The starting design is a 122-residue nanobody, modelled against a helix and the neighbouring strands of its target, late endosomal/lysosomal adaptor and MAPK and MTOR activator 5 from Mucorales. All structures and binding effects here come from prediction, not laboratory measurement.

Target: METELNTTLDNIAGKDGVKGVLIADTAGLCLGSRGIASPESAPFITSVASASRSLQQEPSETDPTITIDYGNSKVIIRNHTGFALAVYF

Starting nanobody: QVQLVESGGGLVQPGGSLRLSCAASGFIFRFYRMTWVRQAPGKGPEWIADILDGGPIYRDDSTKGRFTISRDNAKNTLYLQMTSLKPEDTALYYCTADFGSEPGGFENADYRGPGTQVTVSS

Modelled complex:
């Protein structure tokens, strides 16, 4: 539901240190974003999340969390069934 | 409006079993770390276990092996399967939700339910 999406985006964006948040579907569509997260990044977020699952050696392992550390900032990308979640710090 | 509603508590004899449920609404359930916490009268909260995509983490040695946390993201429901119940398990059991990807402890939960009472006595 769109209300649940907005509630979730607002909650995550309000956490200490979070500068942006983006939720993308498996097709690379931005479902919503807050802060410095550009909606145009959704296809790249989806692609990174998908590629990270292809690196798994064991099918029973949980889907990976990806941290991209730029030194002064970072992006954390988490896999969820049907979605990719990106949080910018 | 965010809601967490626990159910499944009640009176049970020592050695018995109960299954607690926590129904969630108003937020995207699968993005949140879900936690079972219990609190007996006159005591502080005890964090039993939590669960996110990395699987369950059991925080309380006294219930480890007897209590199992699980979740069903399709039903927006968190579960606690309790077995081999003892009188010292008597407490108010409640669930919490928080976005657990960064700093912030269990004490800073975003959402908390009212709880369901579990009473273990003869």
């Amino acid at each position: 539901m769109e209300t649940e999406l907005n509630t979730t985006l607002d909650n995550i964006a309000g956490k200490d240190g979070v500068k942006g948040v983006l939720i993308a579907d498996t097709a690379g569509l931005c479902l919503g974003s807050r802060g410095i997260a550009s909606p145009e990044s959704a296809p790249f977020i989806t692609s990174v999340a998908s590629a990270s699952r292809s690196l798994q050696q064991e099918p029973s392992e949980t889907d990976p969390t990806i941290t991209i550390d730029y030194g002064n900032s970072k992006v954390i990308i988490r896999n969820h069934t049907g979605f990719a979640l990106a949080v910018y710090f | 409006q965010v809601q967490l509603v626990e159910s499944g508590g009640g009176l049970v004899q020592p050695g018995g079993s109960l299954r607690l449920s926590c129904a969630a609404s108003g937020f995207i359930f699968r993005f949140y770390r879900m936690t079972w916490v219990r609190q007996a009268p006159g005591k502080g909260p005890e964090w039993i276990a939590d669960i996110l995509d990395g699987g369950p983490i059991y925080r309380d040695d006294s219930t480890k092996g007897r209590f199992t946390i699980s979740r069903d993201n399709a039903k927006n429901t968190l579960y606690l399967q309790m077995t081999s119940l003892k009188p010292e398990d008597t407490a108010l059991y409640y669930c919490t939700a928080d976005f657990g990807s960064e700093p912030g402890g269990f004490e800073n939960a975003d959402y908390r339910g009212p709880g369901t009472q579990v009473t273990v006595s003869s």

Numbering runs sequentially along each chain, not by an antibody scheme. In the binder's CDR1, Ile28 and Tyr32 lie against the target helix, while Phe31 reaches across to the strands. CDR2 meets target His80 through Asp53. CDR3 sets Phe99 among hydrophobic side chains and pairs Glu102 and Asp110 with target Lys74 and Lys15.

The first trial is Phe27→Ser, at a CDR1 residue that only grazes target Glu4 and Thr8. The variant is predicted to be a severely compromised binder, and it cannot be placed reliably on the target. Such light contacts don't explain that; perhaps the ring supports the loop's shape.

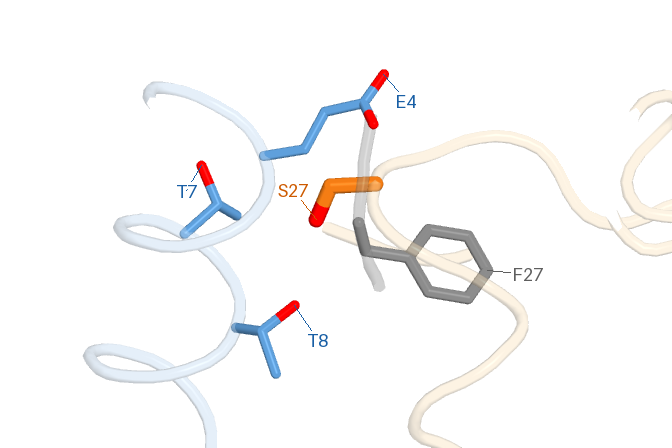
Phe27→Ser near target Glu4, Thr7 and Thr8, with the old side chain gray, the new one orange and target residues blue. In every panel, a dashed line is a polar contact in that particular model; the text follows the consensus of the predictions, so the two can differ.

Tyr32→His changes the CDR1 ring that rests against target Thr8 and Asn11 and hydrogen-bonds to the latter. Predicted binding goes sharply downward. No dependable arrangement emerges, possibly because the shorter histidine cannot supply both the packing and the hydrogen bond.

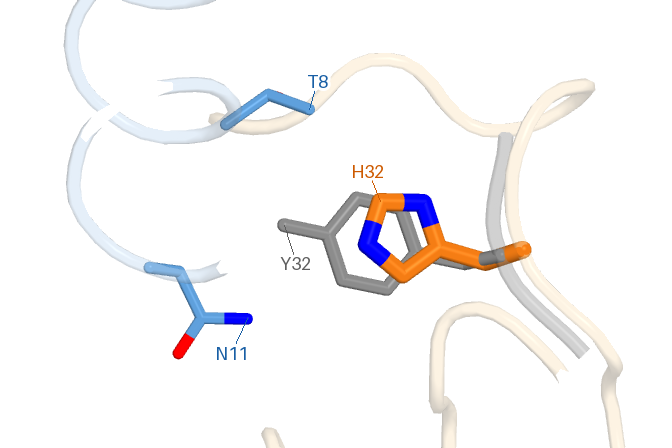
Tyr32→His beside target Thr8 and Asn11.

Next comes Arg30→Ala/Gly54→Asp. Binder Arg30 hydrogen-bonds with target His80 and Thr81 and leans on Phe83, while Gly54 in CDR2 skims target Thr62. Binding-wise, the modelled variant is improved, and it becomes the parent sequence. Ala30 sits against target His80, and binder Asp98 and Phe99 both engage target Lys15. The interface may have settled differently, but neither substitution can be credited alone.

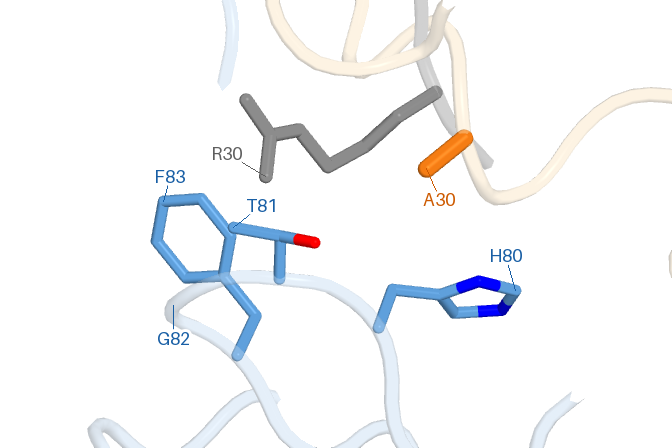
Arg30→Ala with target His80, Thr81, Gly82 and Phe83.

Tyr111→Gln alters a CDR3 residue in light contact with target Thr7 and Asn11. Afterwards, the nanobody is expected to bind far more loosely. Gln111 still brushes Asn11, but binder Tyr32 loses its packing there and Asp110 its hydrogen bond, suggesting that the ring positions its neighbours.

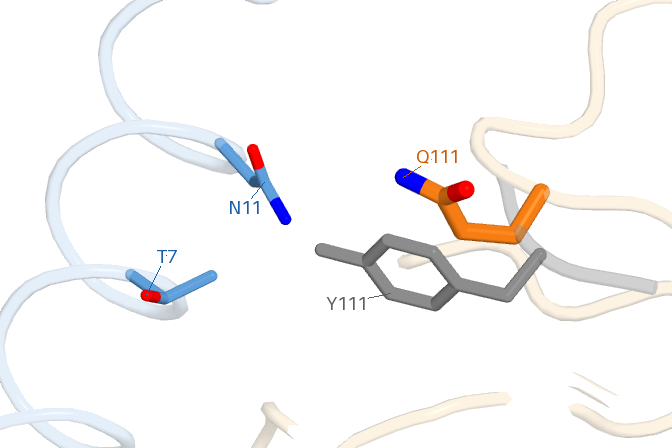
Tyr111→Gln near target Thr7 and Asn11.

Ile28→Glu replaces a side chain nestled against Leu5 and Thr8 of the target helix. The bottom line is much poorer predicted binding. Those contacts and the backbone hydrogen bond to Thr8 survive, but binder Ala30 loses its packing against target His80. The new carboxylate lies close to target Glu4, so repulsion probably contributes.

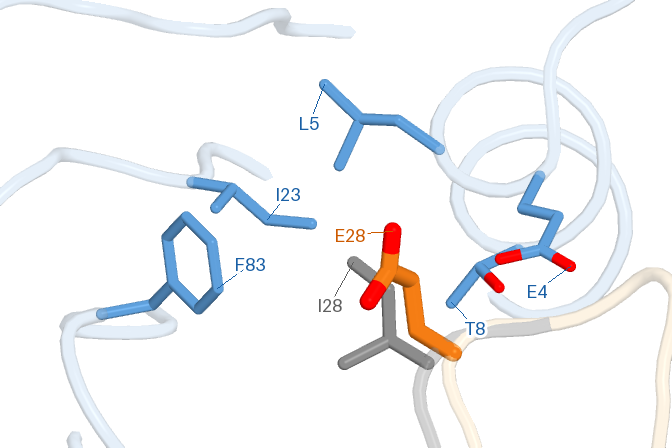
Ile28→Glu among target Glu4, Leu5, Thr8, Ile23 and Phe83.

Phe99→His swaps the CDR3 ring lying against target Ile12, Lys15 and Leu85. In the prediction, this behaves as a badly compromised binder with no reliable placement. A smaller, polar ring presumably suits this largely hydrophobic patch poorly.

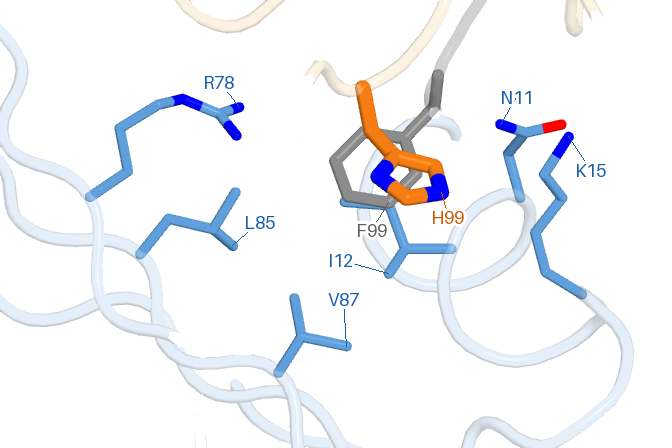
Phe99→His with target Ile12, Lys15, Leu85 and Val87.

Pro56→Thr changes a CDR2 residue with no consistent target contact. The direction of computed binding is upward, and the substitution joins the parent sequence. Thr56 makes no lasting contact either, but binder Tyr32 now presses against target Thr8, and binder Asp53 against target His80. Releasing proline's backbone constraint may let the loops seat better.

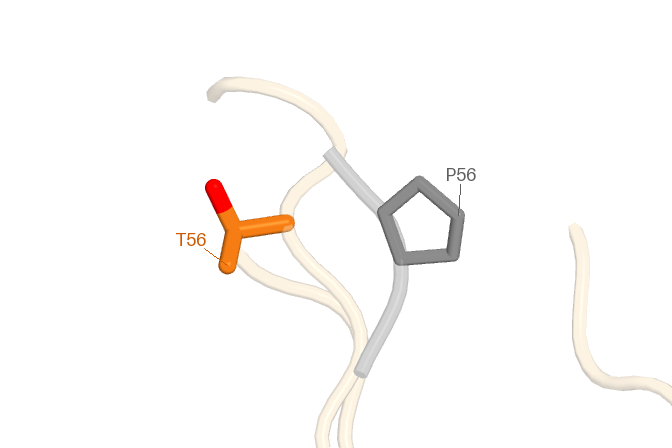
Pro56→Thr, with no target residue near enough to draw.

Asp53→Glu/Asp110→Tyr alters two binder acids. Asp53 contacts target His80 and forms a salt bridge with Arg78; Asp110 hydrogen-bonds to target Asn11 and pairs with Lys15. For predicted binding, the variant is heavily impaired. Glu53 keeps its salt bridge, whereas Tyr110 stays on Asn11 without the charge pair, and binder Phe99 leaves target Leu85. The lost bridge is a plausible cause, though the substitutions aren't separated.

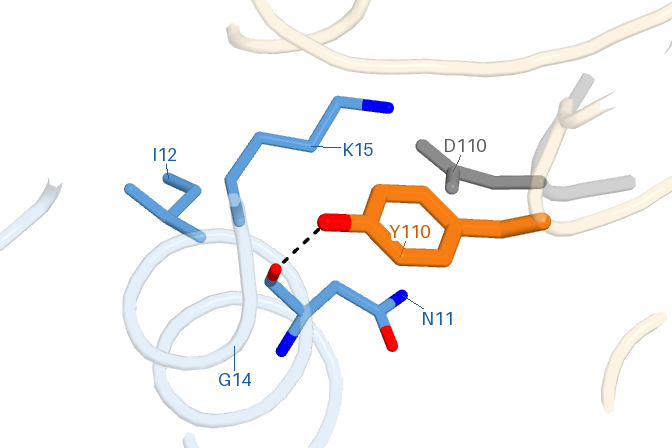
Asp110→Tyr beside target Asn11, Ile12, Gly14 and Lys15.

Ala30→Lys lengthens a residue that now only brushes target His80. After this substitution, the nanobody is expected to bind about as before, so the parent sequence keeps alanine. Lys30 hydrogen-bonds to the backbone of target Thr81 and lies along Phe83, gains perhaps offset by the cost of ordering a flexible chain.

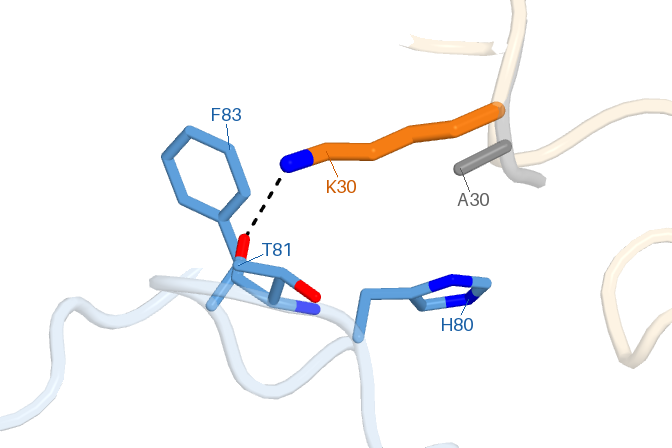
Ala30→Lys with target His80, Thr81 and Phe83.

Ile28→Thr/Ala30→Ser puts hydroxyls where the binder meets target Leu5 and Thr8 and, lightly, His80. The upshot is far poorer modelled binding. Both new residues make hydrogen bonds, but the Leu5 contact disappears, as does the salt bridge from binder Asp98 to target Lys15. Polar bonds seemingly fail to repay the lost contacts, though either substitution could be responsible.

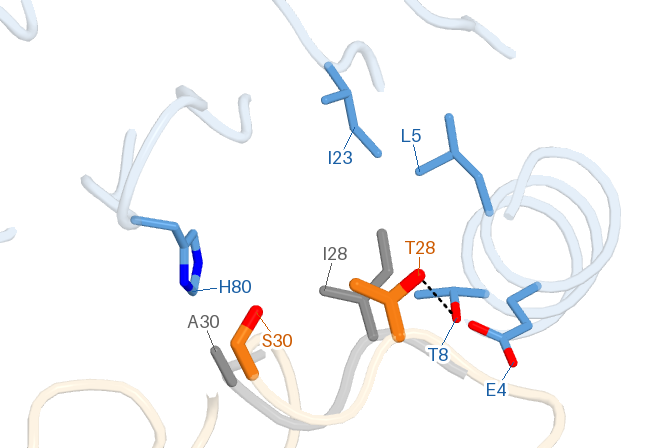
Ile28→Thr/Ala30→Ser near target Glu4, Leu5, Thr8, Ile23 and His80.

Phe31→Ile/Phe99→Lys replaces two rings. The first contacts target Thr8, Ile23, His80, Phe83 and Leu85, and the second Ile12, Lys15, Leu85 and Val87. The variant comes out as a greatly weakened binder in the prediction, lacking a trustworthy bound position. Putting lysine on a hydrophobic patch beside target Lys15 is a likely problem, but this trial doesn't isolate it.

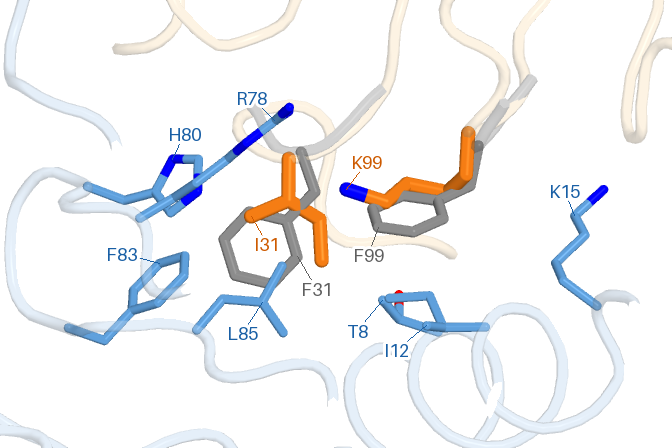
Phe31→Ile/Phe99→Lys with target Thr8, Ile12, Lys15, His80, Phe83 and Leu85.

Phe31→Asn/Asp54→Phe changes the same CDR1 ring between helix and strands, plus the CDR2 acid that grazes target Thr62. Computed binding heads steeply downward, and no convincing complex forms. Asparagine may be too polar for its surroundings, or phenylalanine too bulky.

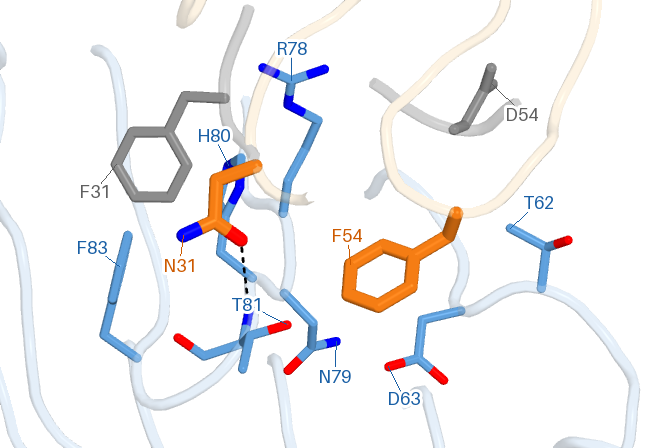
Phe31→Asn/Asp54→Phe near target Thr62, Asp63, Arg78, His80 and Phe83.

Ile28→Ser shortens the side chain against target Leu5 and Thr8. Binding-wise, the variant is predicted to be strongly impaired. Ser28 adds a hydrogen bond to Thr8 but misses Leu5, and binder Tyr32 loses its packing against target Asn11. Together with glutamate and threonine, this points to a need for nonpolar bulk here.

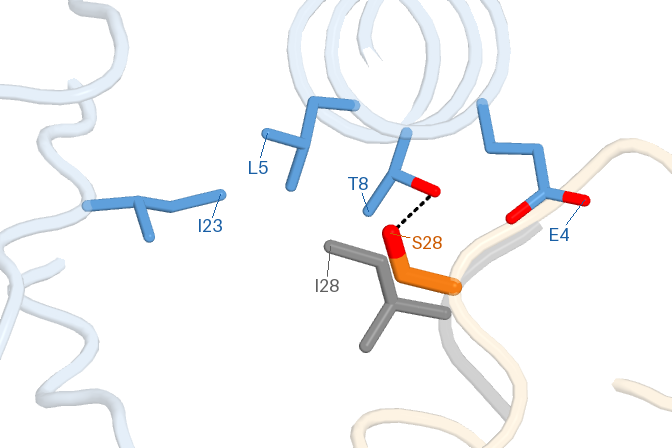
Ile28→Ser with target Glu4, Leu5, Thr8 and Ile23.

Asp98→Glu extends a CDR3 acid paired with target Lys15. With this change, the nanobody is expected to bind much as before, and the parent sequence stands. The salt bridge persists, presumably because lysine flexes to accommodate the extra length.

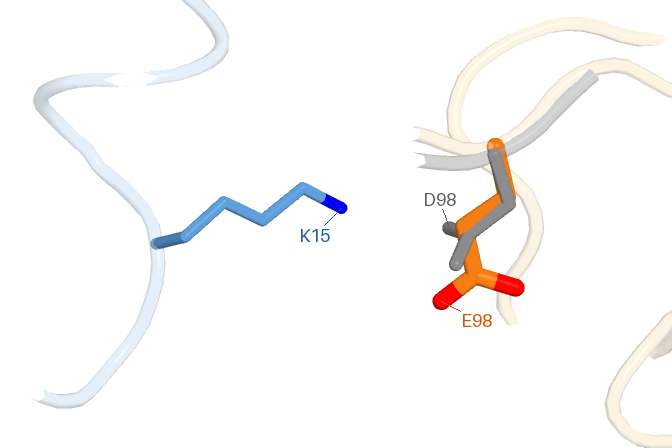
Asp98→Glu beside target Lys15.

Ala30→Met/Phe31→Ile enlarges the residue skimming target His80 and shrinks the one contacting Thr8, Ile23, His80, Phe83 and Leu85. The bottom line is improved predicted binding, and both substitutions enter the parent sequence. Ile31 keeps target Thr8, His80 and Phe83, and binder Met30 and Ile28 now also reach Phe83. This hydrophobic cluster may explain the gain. Since Ile31 is tolerated here, Lys99 looks the likelier culprit in the earlier pairing.

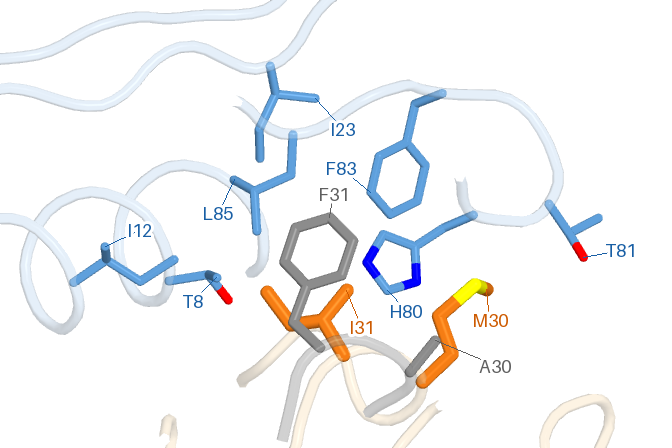
Ala30→Met/Phe31→Ile among target Thr8, Ile23, His80, Phe83 and Leu85.

Ile28→His/Asp98→Tyr changes the binder's contact with target Leu5, Thr8 and Phe83, along with a salt bridge to Lys15. As modelled, the variant is a seriously compromised binder. His28 loses Leu5, Tyr98 merely brushes Lys15, and binder Phe99 slips off target Val87. Lost packing and lost charge pairing could both contribute.

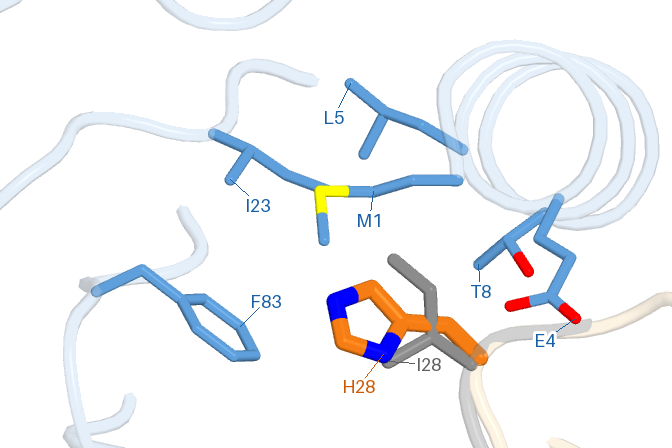
Ile28→His near target Glu4, Leu5, Thr8, Ile23 and Phe83.

Met30→Ala/Asn108→Thr trims the side chain resting on target Phe83 and changes a CDR3 residue without lasting target contact. Predicted binding moves in neither direction appreciably, so the parent sequence is retained. Ala30 only grazes target His80, while binder Tyr32 regains packing against target Asn11 and binder Asp54 pairs with target Arg78. These gains may compensate, making methionine look dispensable.

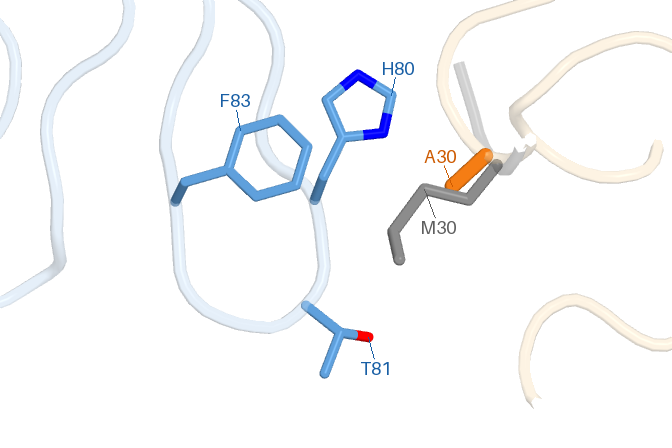
Met30→Ala with target His80, Thr81 and Phe83.

The best design overall carries Arg30→Met/Phe31→Ile/Gly54→Asp/Pro56→Thr. It has a confidently modelled interface and is predicted to bind far better than the start.

Final nanobody: QVQLVESGGGLVQPGGSLRLSCAASGFIFMIYRMTWVRQAPGKGPEWIADILDDGTIYRDDSTKGRFTISRDNAKNTLYLQMTSLKPEDTALYYCTADFGSEPGGFENADYRGPGTQVTVSS

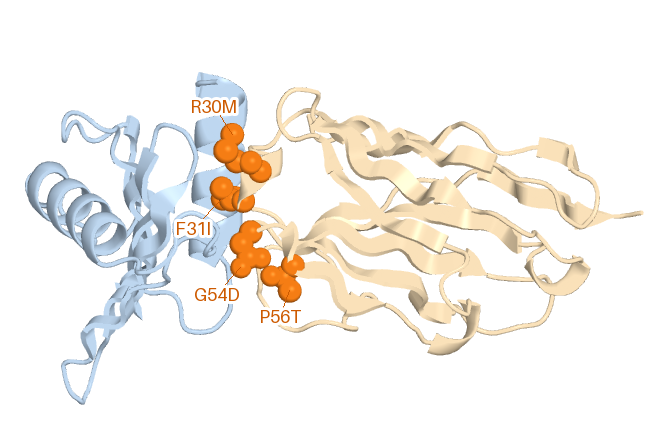
The final complex, with the target pale blue, the binder pale orange and side chains that differ from the start as orange spheres.

For this target, the predictions favor a hydrophobic centre with polar partners around it. Binder Ile28 covers target Leu5, Thr8 and Phe83, a nonpolar residue at 31 spans helix and strands, and binder Phe99 covers target Ile12, Leu85 and Val87. Around these, they favor Tyr32 hydrogen-bonded to target Asn11, Asp53 facing target Arg78, and Asp110 plus either acid at 98 facing target Lys15.

Binder position 30 accepts varied side chains, threonine is preferred to proline at 56, and Asp54 is supported only as part of a pair. Avoid polar or charged replacements at 28 and 99, and probably at 31. Keep the rings of binder Phe27 and Tyr111 too, since they appear to matter far more than their light contacts suggest.